# Edits to an antibody against a type VI secretion lipoprotein

The target is a type VI secretion system-associated lipoprotein from Azospirillaceae.

Target sequence: MPFATTTARRSTLHPMGRAALATMLAGAVLQLAACSHEPPPPPPVRTTVPVSINVGPDANPDTLGRPSPIVTRVYQLASKDKFTIAAPIQLIQHDTQALGTDQLGRDEFVLQPGDKKQMVLPQNDKVHYVGIVAAYRAIDQANWREVVALPDTGPVTLNVTIGANGLVVKRDTADAGTPPGAAASKRTPTK

Starting antibody Fv, numbered sequentially along each chain: VH: QVQLVQSGAEVKKPGASVKVSCKASGYPIEVYGMNWMRQAPGQGLEWMGWIFYYWDLITYADKFQGRVTFTLDTSISTAYMELSRLRSDDTAVYYCARGKPPLSFGIPDKWGQGTLVTVSS VL: DVVMTQSPLSLPVTLGQPASISCRSSQSVLDSYGTNELHWYLQKPGQSPQLLIYLASNRDWGVPDRFSGSGSGTDFTLKISRVEAEDVGVYYCMQSLQTPYTFGQGTKLEIK

Backbone model:
Amino acid sequence: MPFATTTARRSTLHPMGRAALATMLAGAVLQLAACSHEPPPPPPVRTTVPVSINVGPDANPDTLGRPSPIVTRVYQLASKDKFTIAAPIQLIQHDTQALGTDQLGRDEFVLQPGDKKQMVLPQNDKVHYVGIVAAYRAIDQANWREVVALPDTGPVTLNVTIGANGLVVKRDTADAGTPPGAAASKRTPTK
Amino acid sequence: QVQLVQSGAEVKKPGASVKVSCKASGYPIEVYGMNWMRQAPGQGLEWMGWIFYYWDLITYADKFQGRVTFTLDTSISTAYMELSRLRSDDTAVYYCARGKPPLSFGIPDKWGQGTLVTVSS
Amino acid sequence: DVVMTQSPLSLPVTLGQPASISCRSSQSVLDSYGTNELHWYLQKPGQSPQLLIYLASNRDWGVPDRFSGSGSGTDFTLKISRVEAEDVGVYYCMQSLQTPYTFGQGTKLEIK
């Protein structure tokens, strides 16, 4: 119960007639002190976040079934809550109001069917989620938004696919471009 | 580089119609609004309306309602404005202009070179 | 319709000197999101209009920083800190809060 008083961190100075006690306390303190000589490891840091966006050849069909250009946005978010509940028109046309302080960054592209876009989100410890919007013409029938959590530490790559009637985001936490030793070949993303 | 190239000057008689074309290059015409304006000789600018093809929205200024039609052909990246029952006071330079940003009606940011339409008997 | 009134209508300016153009709307052009739907255009002689300032104070891409816009609600100002020869033309304000979108009468800027 009163291990709270076990914090009596200075009540046992000498195990006199209790040599075993002093020995155990001195040994415990010395062991902890001896194990702490190494410099602390650097704290884990968030890395940049590579994002690959691939637009299918059949993306965003018009009323005649012809593929169309599609506006795609990448949001850096502190929280997913407002992003998830916003109505389509509010998020697409009034995102600053809809997202408020949850929005920490925003990138927007007009992509053609068949396009491949590569980008890199900067390191930012306050960003916990990435929201993707693809503003489909048939917004009411398409999967037009996705949100993914970023890991607290370690590398992550986001792979976005924009199909005919929806987008998919796959989060890859495998070490992208891992250098197996100094002789690692280049890991340049393709064009 | 965004460019809007309009059809050439036209001379029309009262009662006729004119159809002005506006060909876009350097951007996807279907995701931006297209505005139409005119400017009578020596006068200021007058907004005629806009078309937003992406979600099938069109607005005509009341003054032109019933006489003007906006259309868009995405296969050739071209917008059209047709004005019917022409009068002499329809003599003006007619402009198309892209709306900025995408996915909205937009603010005219890139303008065509203008098309002079002269209506005279 | 929202009436846009510019002042002055004619503005002769000595090269290198500042210029200021006023635009007043008959109704507020501040939307429900707190955005002023007010824009400025320059029409150089023989050319189509070009956007200078959008949403009261934002310079369009490629517009020199000697151009600035300010104001809110019904009263707006375009300033040129040092007029250059290429600034000659007619300046228009325009509101896009409600249809029909309307322009001011124009301010003709000339070098003295």

All structures and binding outcomes here are predictions, with no measurements behind them.

## Heavy-chain F105Y

Problem. F105, in CDR-H3, has no consistent target contact. Should F105Y be considered a downgrade from the starting design?

Solution. No, it is a predicted upgrade and becomes the current lead. Y105 has no consistent contact either, so the contacts leave the gain unexplained.

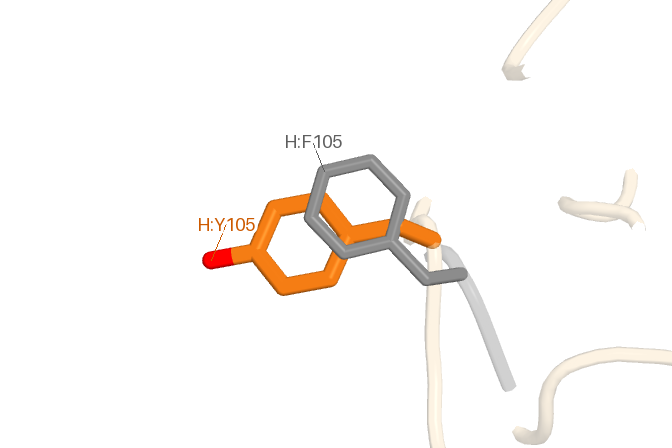
Heavy-chain F105Y, with the old side chain gray and the new one orange; target residues, otherwise blue, are too distant to appear. Dashes in these pictures mark polar contacts in a single prediction; the text goes by what most predictions agree on, which may be fewer bonds.

## Light-chain D31Y

Problem. D31, in CDR-L1, grazes target H94. Does D31Y tend to improve or spoil binding?

Solution. It is predicted to spoil binding badly, and the current lead stays. The mutant cannot be placed reliably on the target, so crowding by the larger ring is only a possible explanation.

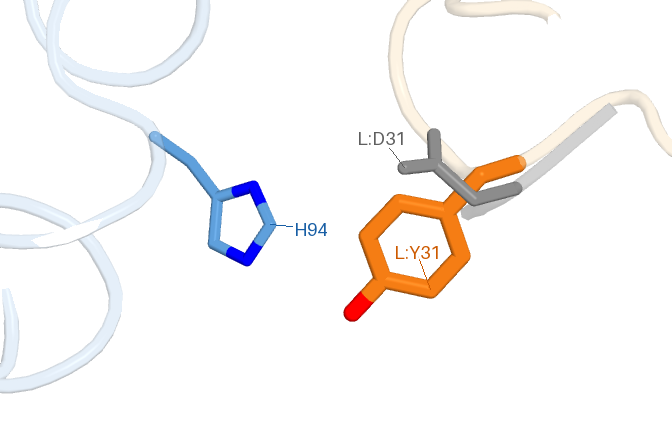
Light-chain D31Y, overlaid on the earlier pose, with target H94.

## Heavy-chain P28I

Problem. P28, in CDR-H1, rests against V110 on a target strand. Is the P28I mutant a stronger binder?

Solution. Yes, it is predicted to be stronger and becomes the current lead. I28 touches target P69 as well as V110, so its branched side chain probably covers this nonpolar patch better. Elsewhere, heavy-chain Y54 gains a hydrogen bond to the target's P69 backbone, while heavy-chain D56 loses its salt bridge to target R137.

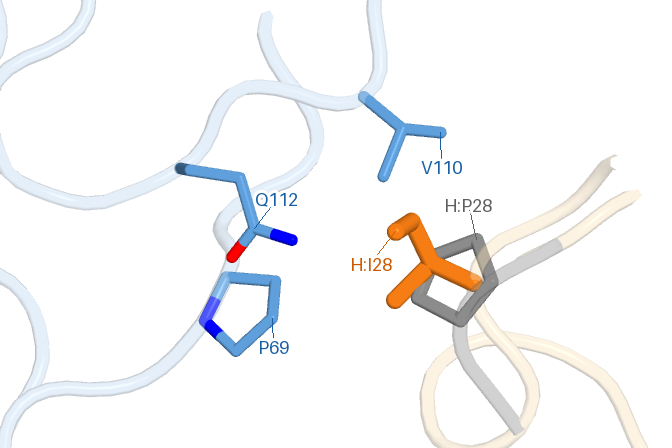
Heavy-chain P28I with target P69, V110 and Q112.

## Heavy-chain W55L

Problem. W55, in CDR-H2, lies against target R137 and hydrogen-bonds to the backbone of target Y136 and R137. Does W55L strengthen or weaken the complex?

Solution. It greatly weakens the modelled complex, so W55 stays. Leucine only brushes R137, and its side chain cannot donate a hydrogen bond. The indole's broad face and NH probably both matter, since new contacts elsewhere, including a salt bridge from heavy-chain D56 to R137, do not compensate.

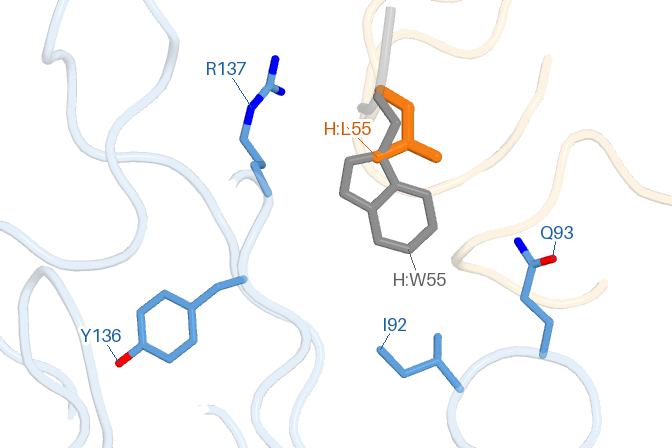
Heavy-chain W55L with target I92, Q93, Y136 and R137.

## Heavy-chain Y53H

Problem. Y53, in CDR-H2, lightly touches target R66 and R137. Which way does affinity move with Y53H?

Solution. Predicted affinity stays about level, and the current lead stands. H53 keeps only a faint contact with R137, suggesting that neither ring contributes much.

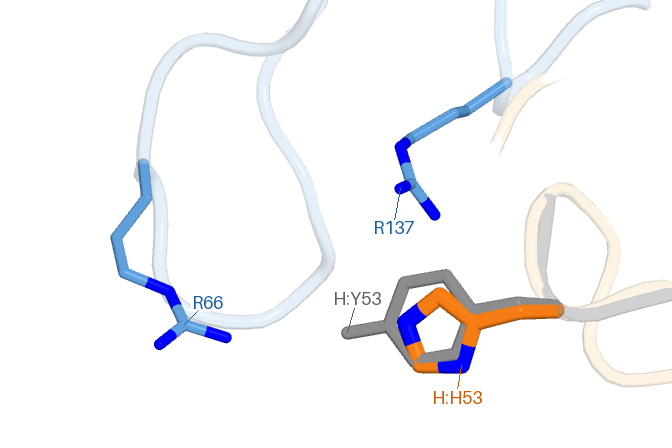
Heavy-chain Y53H with target R66 and R137.

## Heavy-chain P101G

Problem. P101, in CDR-H3, makes no lasting target contact. Is P101G a downgrade from the current lead?

Solution. No, it is a computed upgrade and is carried forward. G101 makes no lasting contact either, but the binder repositions. Heavy-chain P102 now meets target V71 and V110, and heavy-chain I28 reaches target Q112, while heavy-chain L103 leaves target I92 and A135. Glycine's flexibility may let the neighbouring proline settle against the target strands.

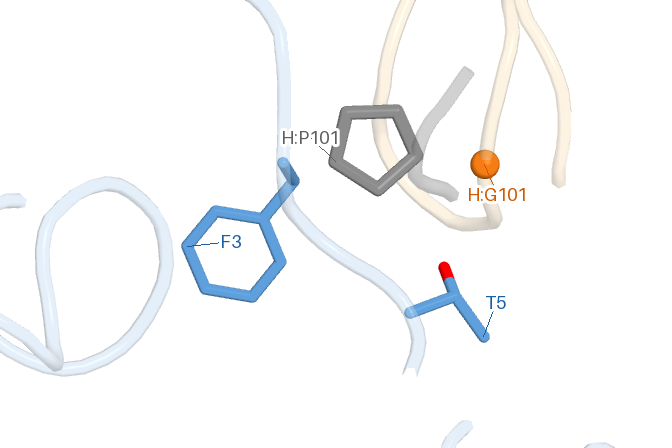
Heavy-chain P101G with target F3 and T5.

## Light-chain E37V

Problem. E37, in CDR-L1, has no regular partner on the target. Does E37V improve or spoil binding?

Solution. It seems to do neither in the predictions and is set aside. The pose changes, but valine also finds no partner, so this charge appears dispensable.

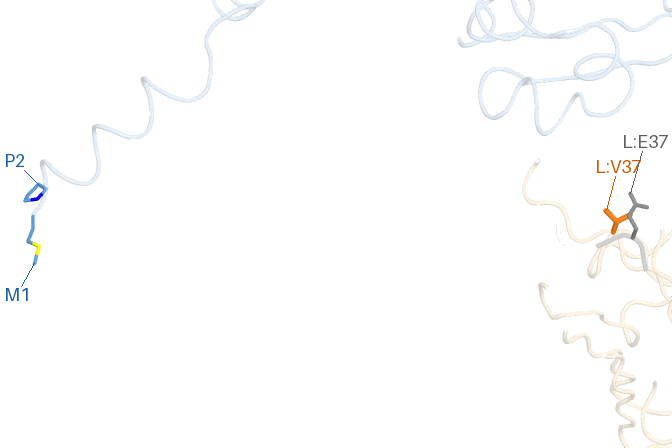
Light-chain E37V with target M1 and P2.

## Heavy-chain V31W

Problem. V31, in CDR-H1, sits against target V71 and V110. Is the V31W mutant a stronger binder?

Solution. No, it is predicted to be far weaker, and V31 stays. No dependable pose emerges. Tryptophan is plausibly too large for the space against these strands.

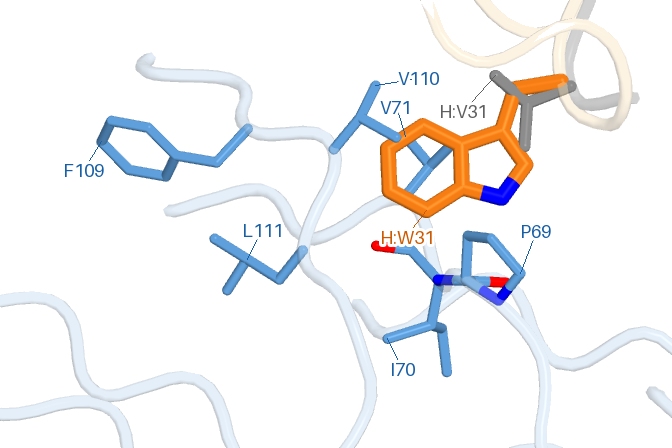
Heavy-chain V31W, overlaid on the earlier pose, with target P69, I70, V71, F109, V110 and L111.

## Heavy-chain P102H

Problem. P102, in CDR-H3, contacts target V71, E108 and V110. Does P102H strengthen or weaken the complex?

Solution. It weakens the predicted complex and is dropped. Histidine keeps those partners and adds a hydrogen bond to E108, but the binder moves and heavy-chain I28 loses target Q112. Compact, rigid proline probably suits the valine surface better.

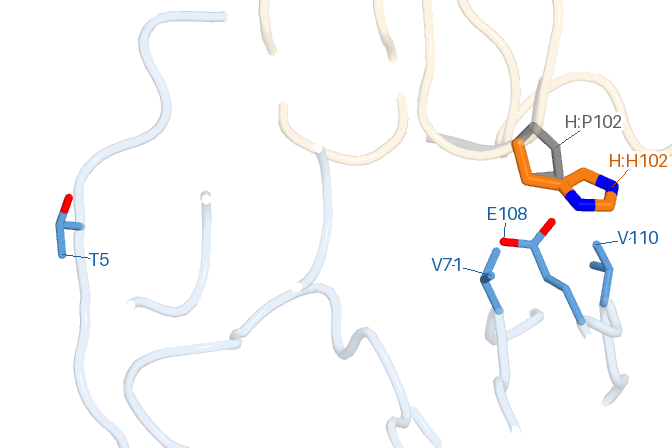
Heavy-chain P102H with target T5, V71, E108 and V110.

## Light-chain Y33F

Problem. Y33, in CDR-L1, leans on target H94 and Q97. In which direction does Y33F move affinity?

Solution. Computed affinity hardly moves, and Y33 remains. Phenylalanine keeps the same partners in an altered pose, suggesting that the hydroxyl is unnecessary.

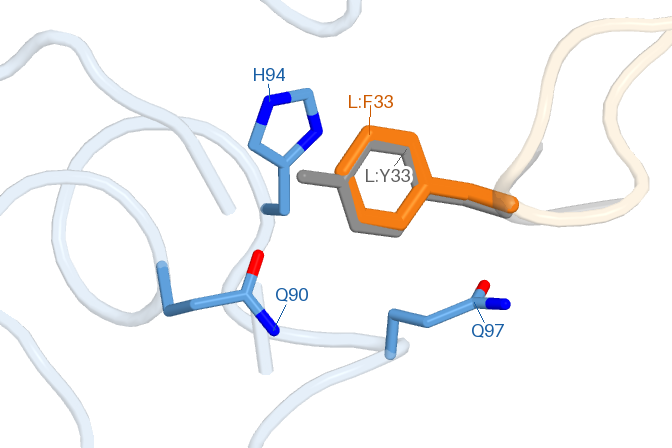
Light-chain Y33F, with the old binder overlaid on the new pose, beside target Q90, H94 and Q97.

## Heavy-chain Y54D

Problem. Y54, in CDR-H2, lies against target R137 and hydrogen-bonds to target N60 and the backbone of target P69 and A135. Should Y54D count as a downgrade?

Solution. Yes, it is a large predicted downgrade, so Y54 stays. In a changed pose, D54 forms a salt bridge and a backbone hydrogen bond with R137, and heavy-chain D56 also pairs with that arginine. However, the tyrosine's hydrogen bonds vanish, and heavy-chain W55 loses its packing against R137 and its bond to target Y136. Charge pairing apparently cannot replace the ring's reach and fit.

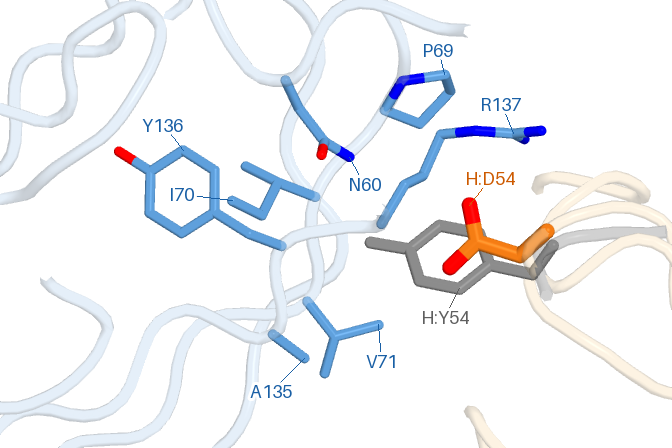
Heavy-chain Y54D with target residues including N60, P69, A135, Y136 and R137.

## Heavy-chain I107M

Problem. I107, in CDR-H3, has no persistent target contact. Does I107M tend to help or harm binding?

Solution. It is expected to do neither and is not kept. M107 also lacks persistent contact. The pose adjusts and light-chain Y33 reaches target Q90, without evident benefit.

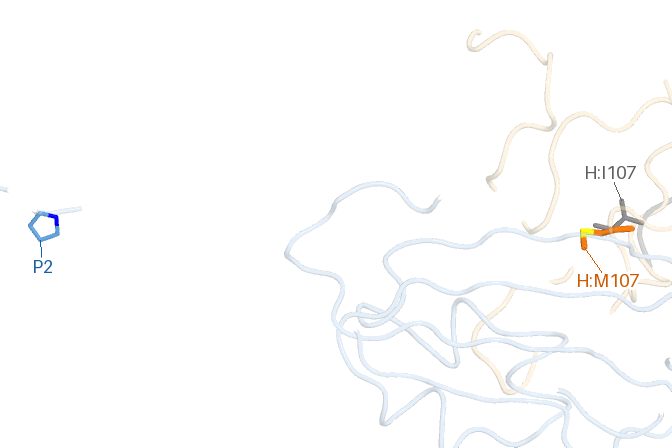
Heavy-chain I107M with target P2.

## Heavy-chain S104A

Problem. S104, in CDR-H3, does not consistently touch the target. Does the S104A mutant bind more strongly?

Solution. No, it is predicted to bind about as well, and S104 remains. The binder shifts without alanine gaining a partner, so the serine hydroxyl seems to matter little.

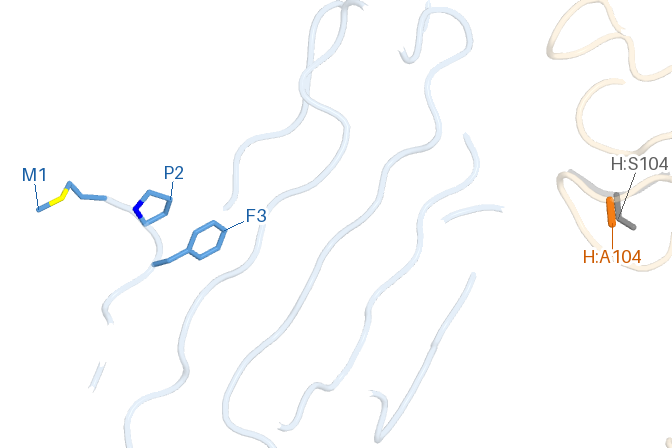
Heavy-chain S104A with target M1, P2 and F3.

## Heavy-chain I107L

Problem. I107 lacks a stable target partner in the current lead. Does I107L strengthen or weaken the complex?

Solution. As modelled, it does neither, and I107 stays. The pose moves, but leucine, like methionine, finds no partner. This position appears to tolerate similarly sized nonpolar residues.

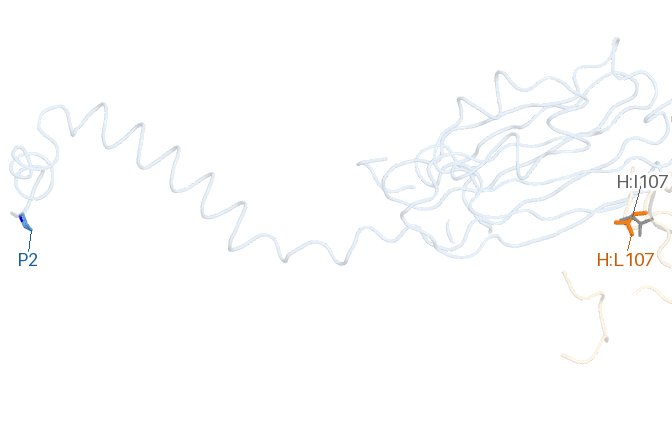
Heavy-chain I107L with target P2.

## Heavy-chain Y53H, with G101 present

Problem. Y53 still skims target R66 and R137 now that the current lead carries heavy-chain G101. Which way does Y53H move affinity here?

Solution. Predicted affinity again stays put, and Y53 is retained. The pose changes, yet H53 still only grazes R137, consistent with a peripheral role.

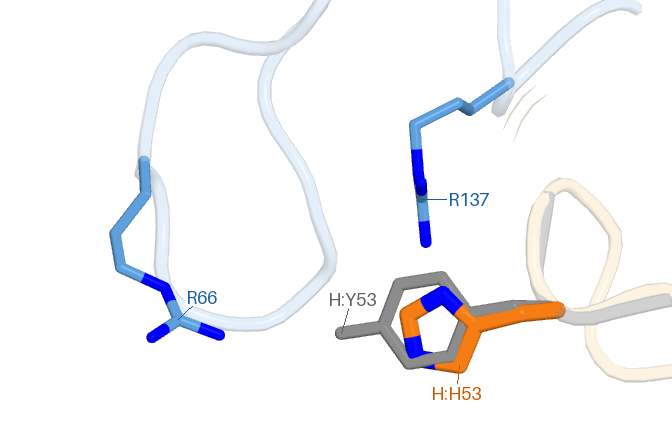
Heavy-chain Y53H beside target R66 and R137.

## Heavy-chain V31S

Problem. V31 nestles against target V71 and V110. Is V31S a downgrade from the current lead?

Solution. No, the prediction is essentially a lateral move, and V31 stays. Serine keeps only V110. As the binder shifts, heavy-chain Y54 gains packing against target V71 and A135 and a hydrogen bond to the V71 backbone, losing its bonds to target N60 and P69. This rearrangement may offset the lost contact, and the tryptophan result suggests that size matters more here than polarity.

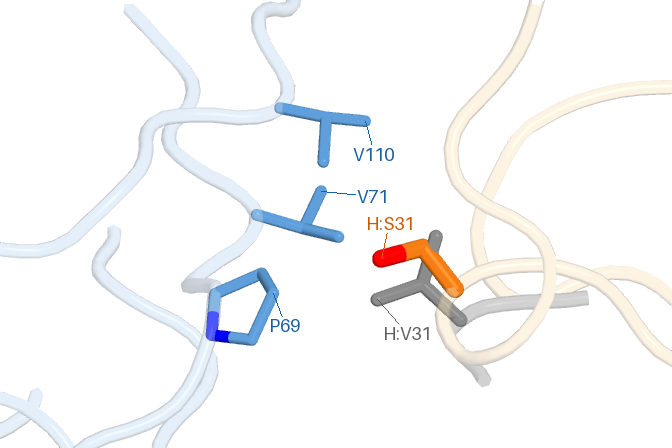
Heavy-chain V31S with target P69, V71 and V110.

## Heavy-chain P28I/P101G/F105Y

The best design overall carries these three edits and is predicted to bind far better than the start. Confidence in its modelled interface is moderate.

Final sequence: VH: QVQLVQSGAEVKKPGASVKVSCKASGYIIEVYGMNWMRQAPGQGLEWMGWIFYYWDLITYADKFQGRVTFTLDTSISTAYMELSRLRSDDTAVYYCARGKGPLSYGIPDKWGQGTLVTVSS VL: DVVMTQSPLSLPVTLGQPASISCRSSQSVLDSYGTNELHWYLQKPGQSPQLLIYLASNRDWGVPDRFSGSGSGTDFTLKISRVEAEDVGVYYCMQSLQTPYTFGQGTKLEIK

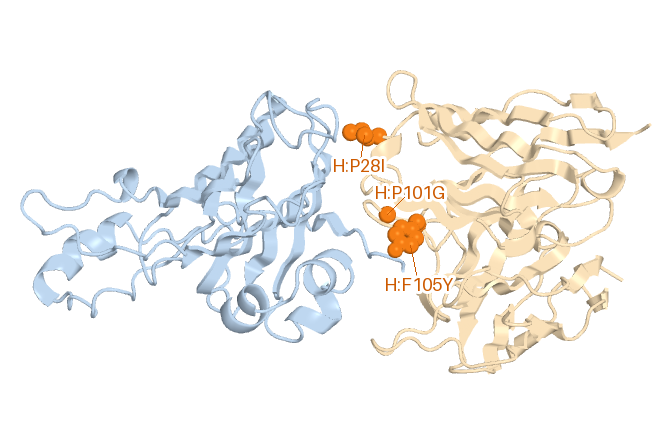
The final complex, with the target pale blue, the binder pale orange and side chains that differ from the start as orange spheres.

## What this target wants

At the target's A135–R137 loop, the predictions favor aromatic side chains that also donate hydrogen bonds, namely heavy-chain Y54 and W55. Across target P69, V71 and V110, they favor compact, mostly nonpolar heavy-chain residues: isoleucine at 28, valine or serine at 31, and proline at 102. Heavy-chain G101 and Y105 are preferred despite lacking consistent contacts.

Light-chain position 33 meets target H94 and Q97 about equally well with tyrosine or phenylalanine. Heavy-chain E30 touches target P69, and heavy-chain L103 contacts target V71 and Q93, but neither position is tested.

The predictions argue against large rings at position 31 of either chain, histidine at heavy-chain 102, and replacing heavy-chain Y54 with aspartate or W55 with leucine. They favor preserving the existing fit over gaining a hydrogen bond or salt bridge at its expense.